Side-chain substitutions in a minibinder against a Lactococcus sigma factor

The binder covered a largely helical surface of a sigma-70 family RNA polymerase sigma factor from Lactococcus. There, exposed phenylalanines and leucines lay among lysines, arginines and small polar residues, with a loop contributing further contacts. The binder, a helical protein of 91 residues, met this surface mainly through its first helix. All structures and binding outcomes described here were computed, not measured.

Target sequence: MTKHKFLIRFYLLGILEESTSRAEKFGERFGSNDTNIKKNRRTIDKLDDIFNPLTEQVRDLIRLRFVDELEIEDIAEQTGLTYNKVYNLCEDPIRAVKKLAKEHYKK

Starting binder sequence: HISAEEAVIMLYDVFVLAFSQFYMETESDDEEDIDRYVVGALLDFLREYRERGGDPEEVLAALDEVPEDDEILREFVRLARRAAREAIAEQ

Predicted starting complex, target first:
């Protein structure tokens, strides 16, 4: 279980946004500490910066890999792309997510 | 008043946020460290829920109704049950 994989899944499925929005709302009801909620909102903003500029093709490939959990070889067969094309199209955004987590370690 | 069913929804949000924060704030990839961190956050929620008159045994029962048809929900239920049992044991 790789940690960046679950973060990508939470983001793409809308789970991270839904849970953050609900926590922002019921935090006022419960009087909960909102420091972690603000950190997660900033994480969403950073993920938006990575994912919003992507083409629909690239977003779909990342969904197939991380939400549907298909192997790259199966995605290539399904889409008609080469293995290397599927890998390379997803490389930059996946690297950016990994770099985002690595930056948190240094802080 | 927050029902046990509403508490389960809130616990799910705590699970998602705690899991994401563990990933962003720690250097550990050890799954037991992840489990302890997430259970701790869920237990903190259940302590506050109990202080406001909620019943963790009703939450444990409500967790039995959560479908476990994907990996995320199975992990949530596993960790949430652990936290609820700990909250009950503290009483």
């Amino acid at each position: 279980m790789t940690k960046h994989k679950f973060l990508i899944r939470f983001y793409l499925l809308g789970i991270l946004e839904e849970s953050t929005s609900r926590a922002e709302k019921f935090g006022e009801r419960f009087g909960s500490n909102d420091t972690n909620i603000k950190k997660n909102r900033r994480t969403i903003d950073k993920l938006d910066d990575i994912f919003n500029p992507l083409t629909e093709q690239v977003r779909d490939l990342i969904r197939l890999r991380f939400v549907d959990e298909l192997e790259i070889e199966d995605i290539a067969e399904q889409t008609g792309l080469t293995y290397n094309k599927v890998y390379n199209l997803c490389e930059d955004p996946i690297r950016a997510v990994k770099k985002l987590a690595k930056e948190h370690y240094k802080k | 008043h927050i029902s046990a069913e509403e508490a389960v929804i809130m616990l799910y949000d705590v699970f998602v946020l705690a899991f994401s924060q563990f990933y962003m704030e720690t250097e550990s990839d050890d799954e037991e460290d992840i489990d302890r961190y997430v259970v701790g956050a869920l237990l903190d929620f259940l302590r506050e829920y109990r202080e406001r008159g909620g019943d963790p045994e009703e939450v444990l029962a409500a967790l039995d109704e959560v479908p476990e048809d994907d990996e995320i929900l199975r992990e949530f239920v596993r960790l949430a049950r652990r936290a609820a049992r700990e909250a009950i044991a503290e009483q």

Each variant was made from the working design, meaning the best design up to that point, and compared with it. Substitutions always refer to the binder.

1. With E48F, predicted affinity was higher than for the starting design. In the binder's second helix, glutamate had touched only target F30, whereas phenylalanine reached both F26 and F30. An aromatic ring probably suited this hydrophobic pair better than a carboxylate did. Binder E6 also gained a salt bridge to target R29. E48F entered the working design.

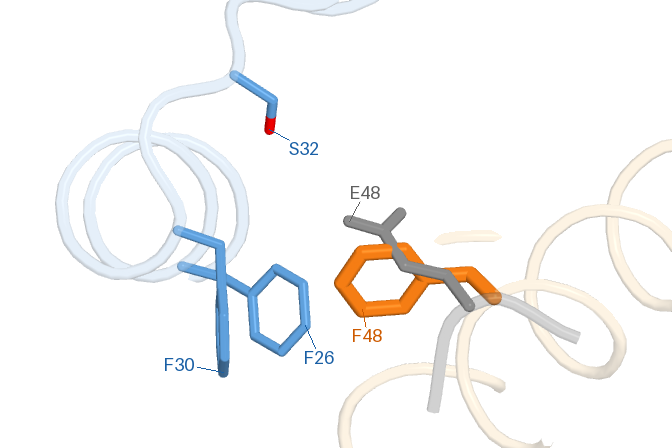
E48F near target F26, F30 and S32, with the old side chain gray, the new one orange and target residues blue. In every panel, a dashed line is a polar contact in that particular model; only those that persist from model to model count as bonds in the text.

2. Computed binding went down sharply when M24Q and R52Q were combined. Methionine in the first helix had rested against target T43 and L100; glutamine hydrogen-bonded to T43 and touched H104 but left L100. In the second helix, Q52 lost the arginine's contact with target F30. Reduced nonpolar packing at either site could have been responsible, and neither substitution was kept.

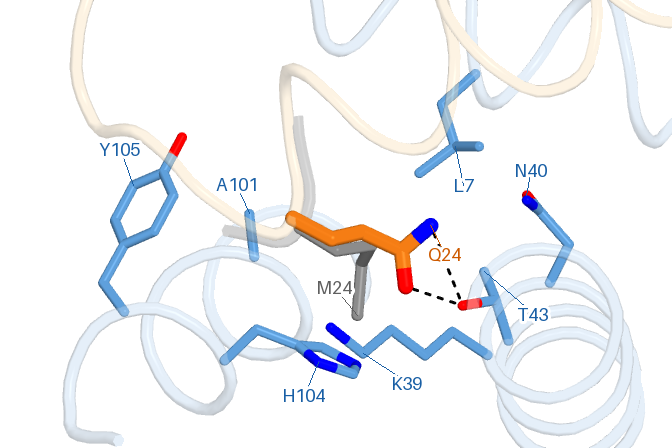
M24Q with target residues including T43, A101 and H104.

3. E25R left predicted affinity about the same. A salt bridge from the first helix to target K39 gave way to two neighboring positive charges, although the arginine also lay against target K39 and Y105. Either the salt bridge contributed little or the new packing offset its loss. The working design retained E25.

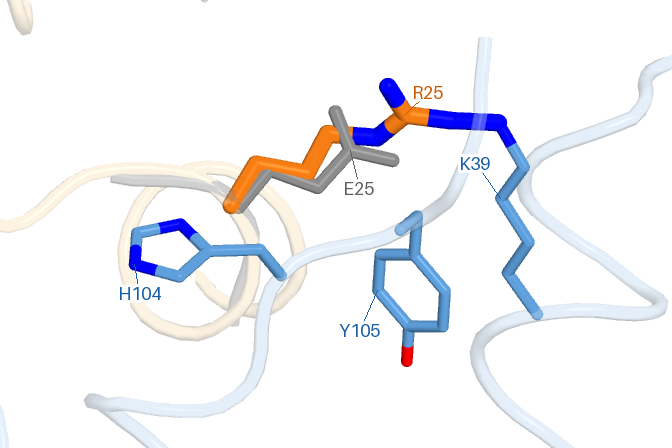
E25R beside target K39, H104 and Y105.

4. E27R made no appreciable difference to computed binding. In the loop after the first helix, glutamate had touched target Y105, while arginine sat near the like charge of target K106. Binder D29 gained a salt bridge to target K3, suggesting that the loop could compensate. The substitution was not carried forward.

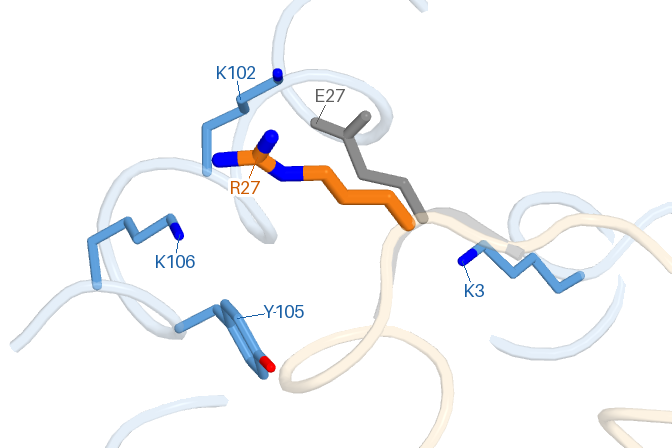
E27R among target K3, K102, Y105 and K106.

5. Pairing F45I with E71W gave lower predicted affinity. In the second helix, position 45 switched its contact from target F26 to F30, and binder I2 and M10 also lost touch with F26. In the fourth helix, tryptophan lay against target F6 and R9 but could not reproduce the glutamate's salt bridge to R9. The two effects could not be separated, and both substitutions were dropped.

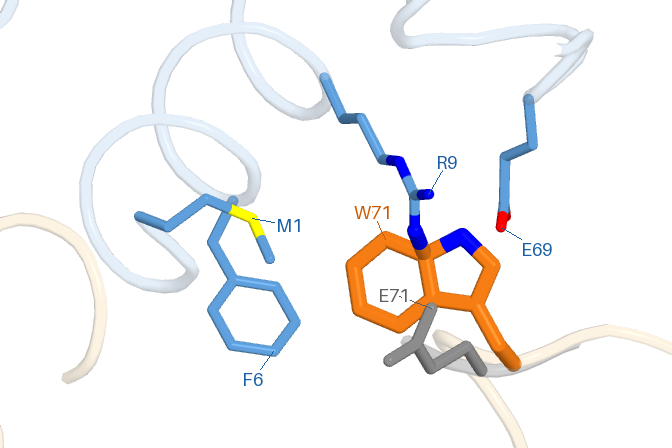
E71W with target M1, F6, R9 and E69.

6. For V16L, computed binding went down. Valine, midway along the first helix, had nestled among target F10, I15, L16 and S19; leucine kept only F10. Binder Y12 and F15 also lost hydrophobic contacts. The longer side chain probably fitted this hollow poorly, a reminder that similar chemistry does not ensure similar packing. Valine stayed.

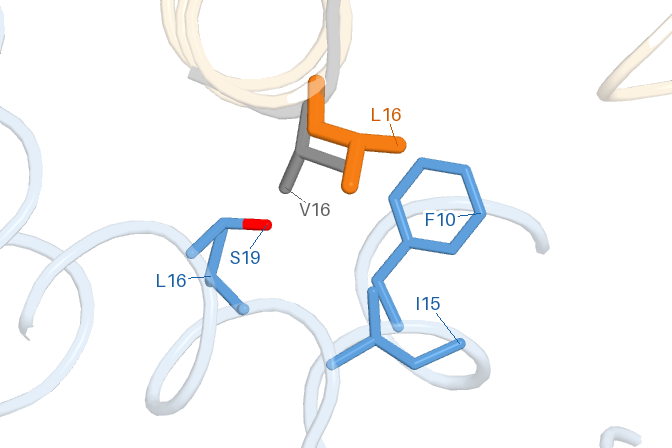
V16L among target F10, I15, L16 and S19.

7. Predicted affinity was essentially unchanged by F22L. Both side chains leaned on target K3 from the first helix, so this contact apparently did not require an aromatic ring. Contacts around target F30 were redistributed without a net benefit, and the working design kept F22.

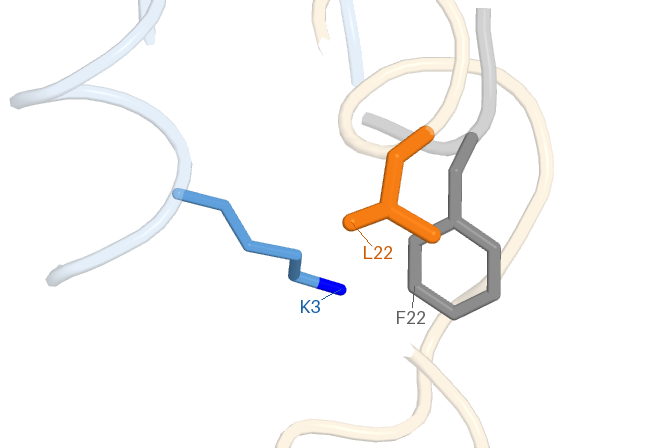
F22L next to target K3.

8. L17K gave much lower predicted affinity. Leucine in the first helix had packed against target T20 and N40, with a backbone hydrogen bond to N40. The variant could not be placed reliably on the target, so its contacts were unknown. Burying a charge in the middle of the interface was a plausible cause, and leucine was retained.

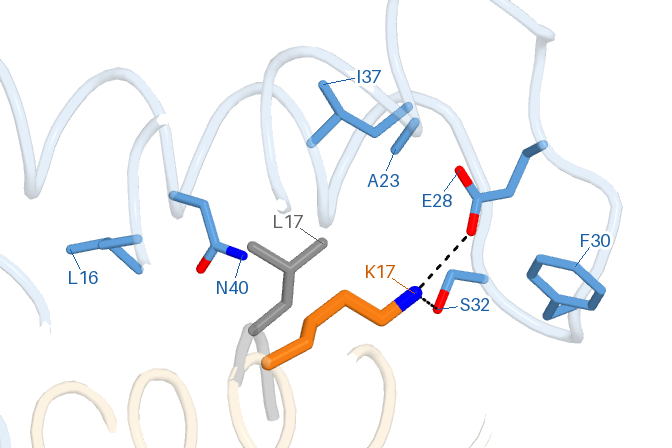
L17K with target residues including L16, F30, I37 and N40.

9. With Y23K, computed binding fell steeply. Near the end of the first helix, tyrosine had contacted target K3, H4, L7 and V97 and hydrogen-bonded to the V97 backbone. No dependable bound arrangement emerged for the variant. A positive charge may have been poorly tolerated between target K3 and the hydrophobic L7. The variant was set aside.

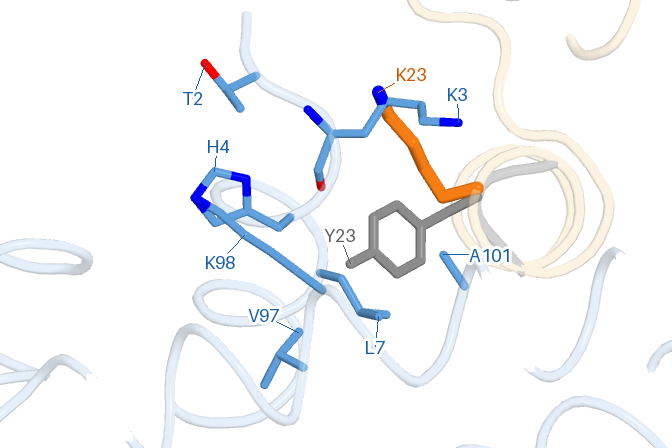
Y23K laid onto the earlier design's pose, near target K3, H4, L7 and V97.

10. D29Y lowered predicted affinity. The loop aspartate had only grazed target K3, and tyrosine made fuller contact with it, but binder F19 and F22 both lost their hold on that lysine. Binder F15 also separated from target F10. The new contact may have come at the expense of more useful ones, and D29 remained.

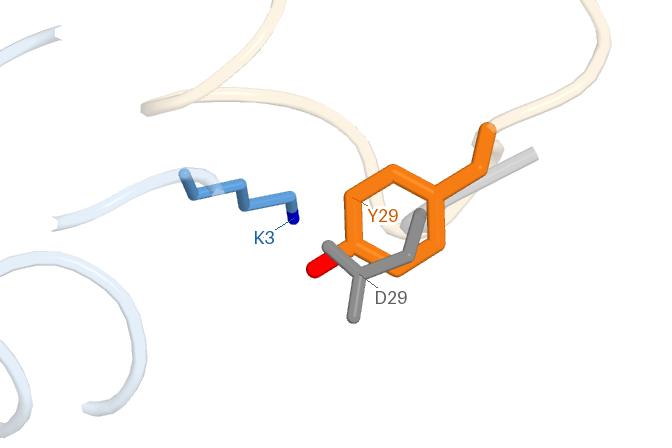
D29Y beside target K3.

11. Together, Y23A and F45Q made computed binding go up. Alanine still touched target K3 and L7 but gave up H4 and V97, while glutamine lost the phenylalanine's contact with target F26 and found no stable partner. Elsewhere, binder I9, M10 and M24 gained contacts with target F26, F30 and L7, respectively. Removing bulk may have let the first helix settle, though neither substitution could be credited alone. The result also suggested that Y23K had suffered more from adding lysine than from removing tyrosine. Both substitutions joined the working design.

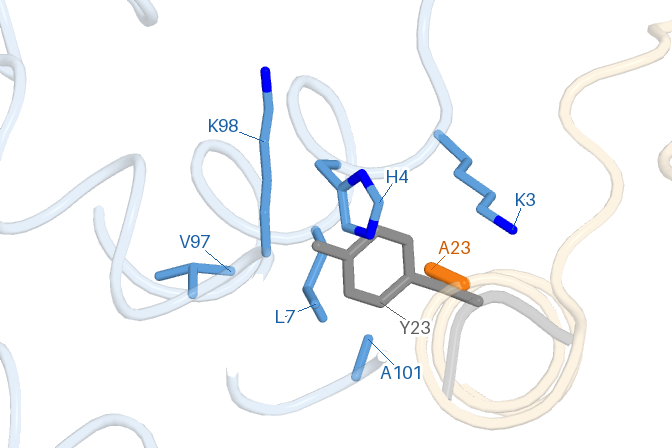
Y23A with target residues including K3, H4, L7 and V97.

12. E71I produced about the same predicted affinity. Isoleucine preserved the contact with target F6 while removing both the salt bridge to target R9 and the like-charge pairing with target E69. The lost attraction and the relieved repulsion may have balanced. E71 was kept.

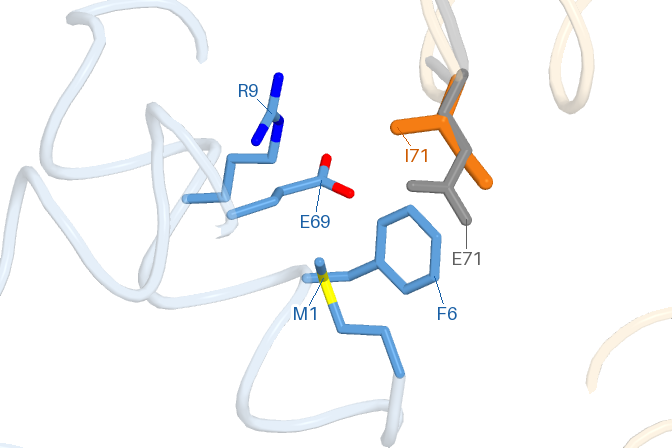
E71I near target M1, F6, R9 and E69.

13. Computed binding held roughly steady with D13T plus E71Y. Aspartate in the first helix had formed a hydrogen bond to target S19 and a salt bridge to R22; threonine still touched S19 and hydrogen-bonded to R22 instead. Tyrosine, like isoleucine before it, kept only target F6. Neither negative charge appeared essential, although opposing effects could have cancelled. The working design did not change.

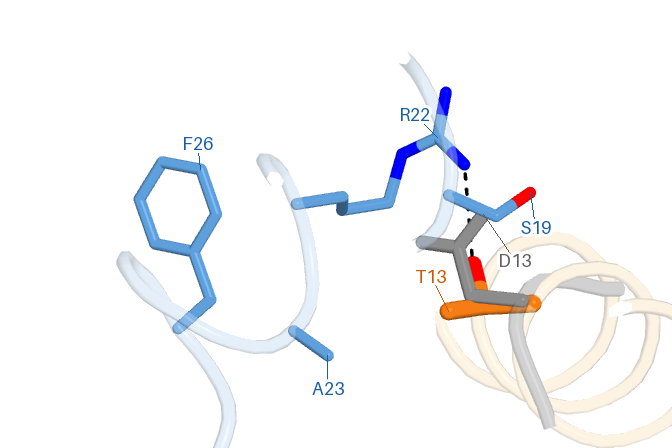
D13T alongside target S19, R22, A23 and F26.

14. The variant carrying S20T and E27V had higher predicted affinity. Serine in the first helix had scarcely reached its neighbors, whereas threonine packed against target L7, L16 and T43. In the loop, valine only brushed target K3 and K102, and the earlier backbone hydrogen bonds to target K3 and Y105 disappeared. Threonine's extra methyl group plausibly filled a gap, but its effect was not isolated. Both substitutions were carried forward.

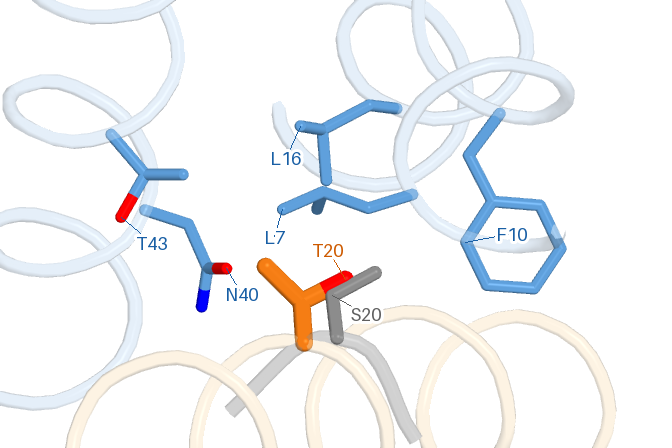
S20T among target L7, F10, L16, N40 and T43.

15. Introducing E25W and E31W sent computed binding far down. W25 exchanged the salt bridge with target K39 for contact with H104, and W31, in the second helix, met target T2. Farther away, binder I9 and M10 lost target F26, and binder E6 lost its salt bridge to target R29. Since E25R had been tolerated, the added bulk of one or both tryptophans seemed a likelier cause than the missing K39 bridge. Neither was adopted.

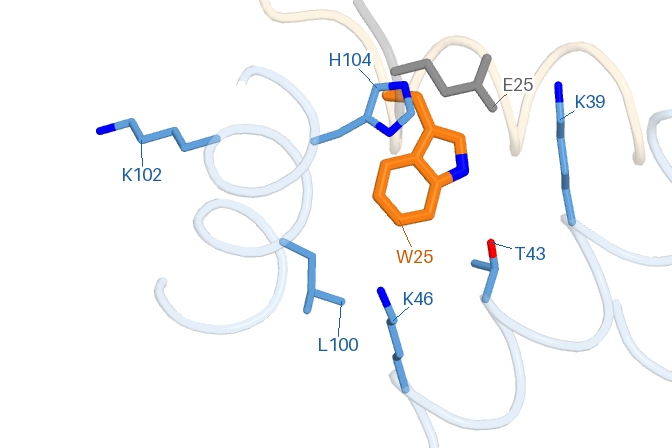
E25W with target residues including K39, T43 and H104.

16. Predicted affinity was much lower with L17K and F22D. Leucine had contacted target T20, F30 and N40, and phenylalanine had rested on target K3, but the variant yielded no trustworthy model of the complex. L17K alone had done similar damage in an earlier working design and could have accounted for this result, leaving the effect of F22D unresolved. Both were discarded.

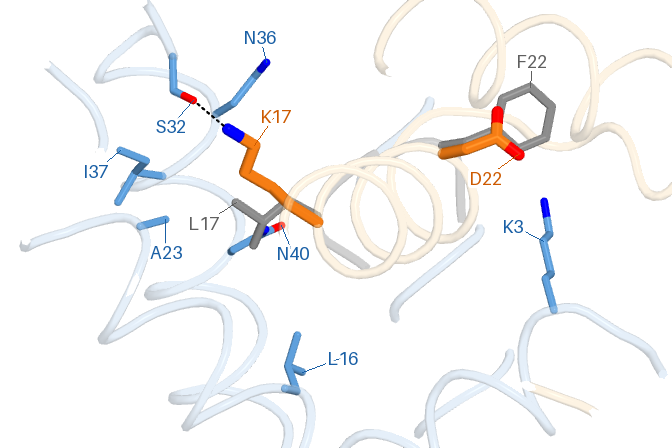
L17K and F22D with target residues including K3, L16, N36 and N40.

The best design overall was variant 14, which carried S20T, Y23A, E27V, F45Q and E48F. Its predicted affinity was far higher than that of the starting design, and its interface was modelled with confidence.

Final binder sequence: HISAEEAVIMLYDVFVLAFTQFAMETVSDDEEDIDRYVVGALLDQLRFYRERGGDPEEVLAALDEVPEDDEILREFVRLARRAAREAIAEQ

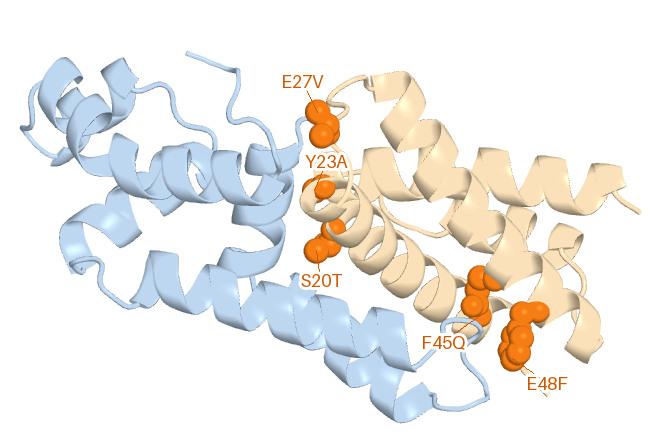
The final complex, with the target pale blue, the binder pale orange and side chains that differ from the start as orange spheres.

The predictions favored a closely fitting, uncharged core on the binder's first helix: valine at 16 against target F10, I15 and L16, leucine at 17 against target T20, F30 and N40, and threonine at 20 against target L7, L16 and T43. Binder F19, which was never varied, covered target F6 and F10. On the second helix, phenylalanine at 48 beside target F30 was the only substitution to raise predicted affinity on its own. A small alanine at 23 and a polar glutamine at 45 were favored as a pair, as were threonine at 20 and valine at 27.

Around this core, binder D13, E25 and E71 formed salt bridges with target R22, K39 and R9, yet each could be replaced in at least one variant with little change in computed binding. Position 22 accepted either phenylalanine or leucine. The predictions argued against lysine at 17 or 23, leucine at 16 and tyrosine at 29, and against the combinations of glutamines at 24 and 52, isoleucine at 45 with tryptophan at 71, and tryptophans at 25 and 31. Overall, they favored nonpolar contacts sized to the available space over extra bulk at the edges.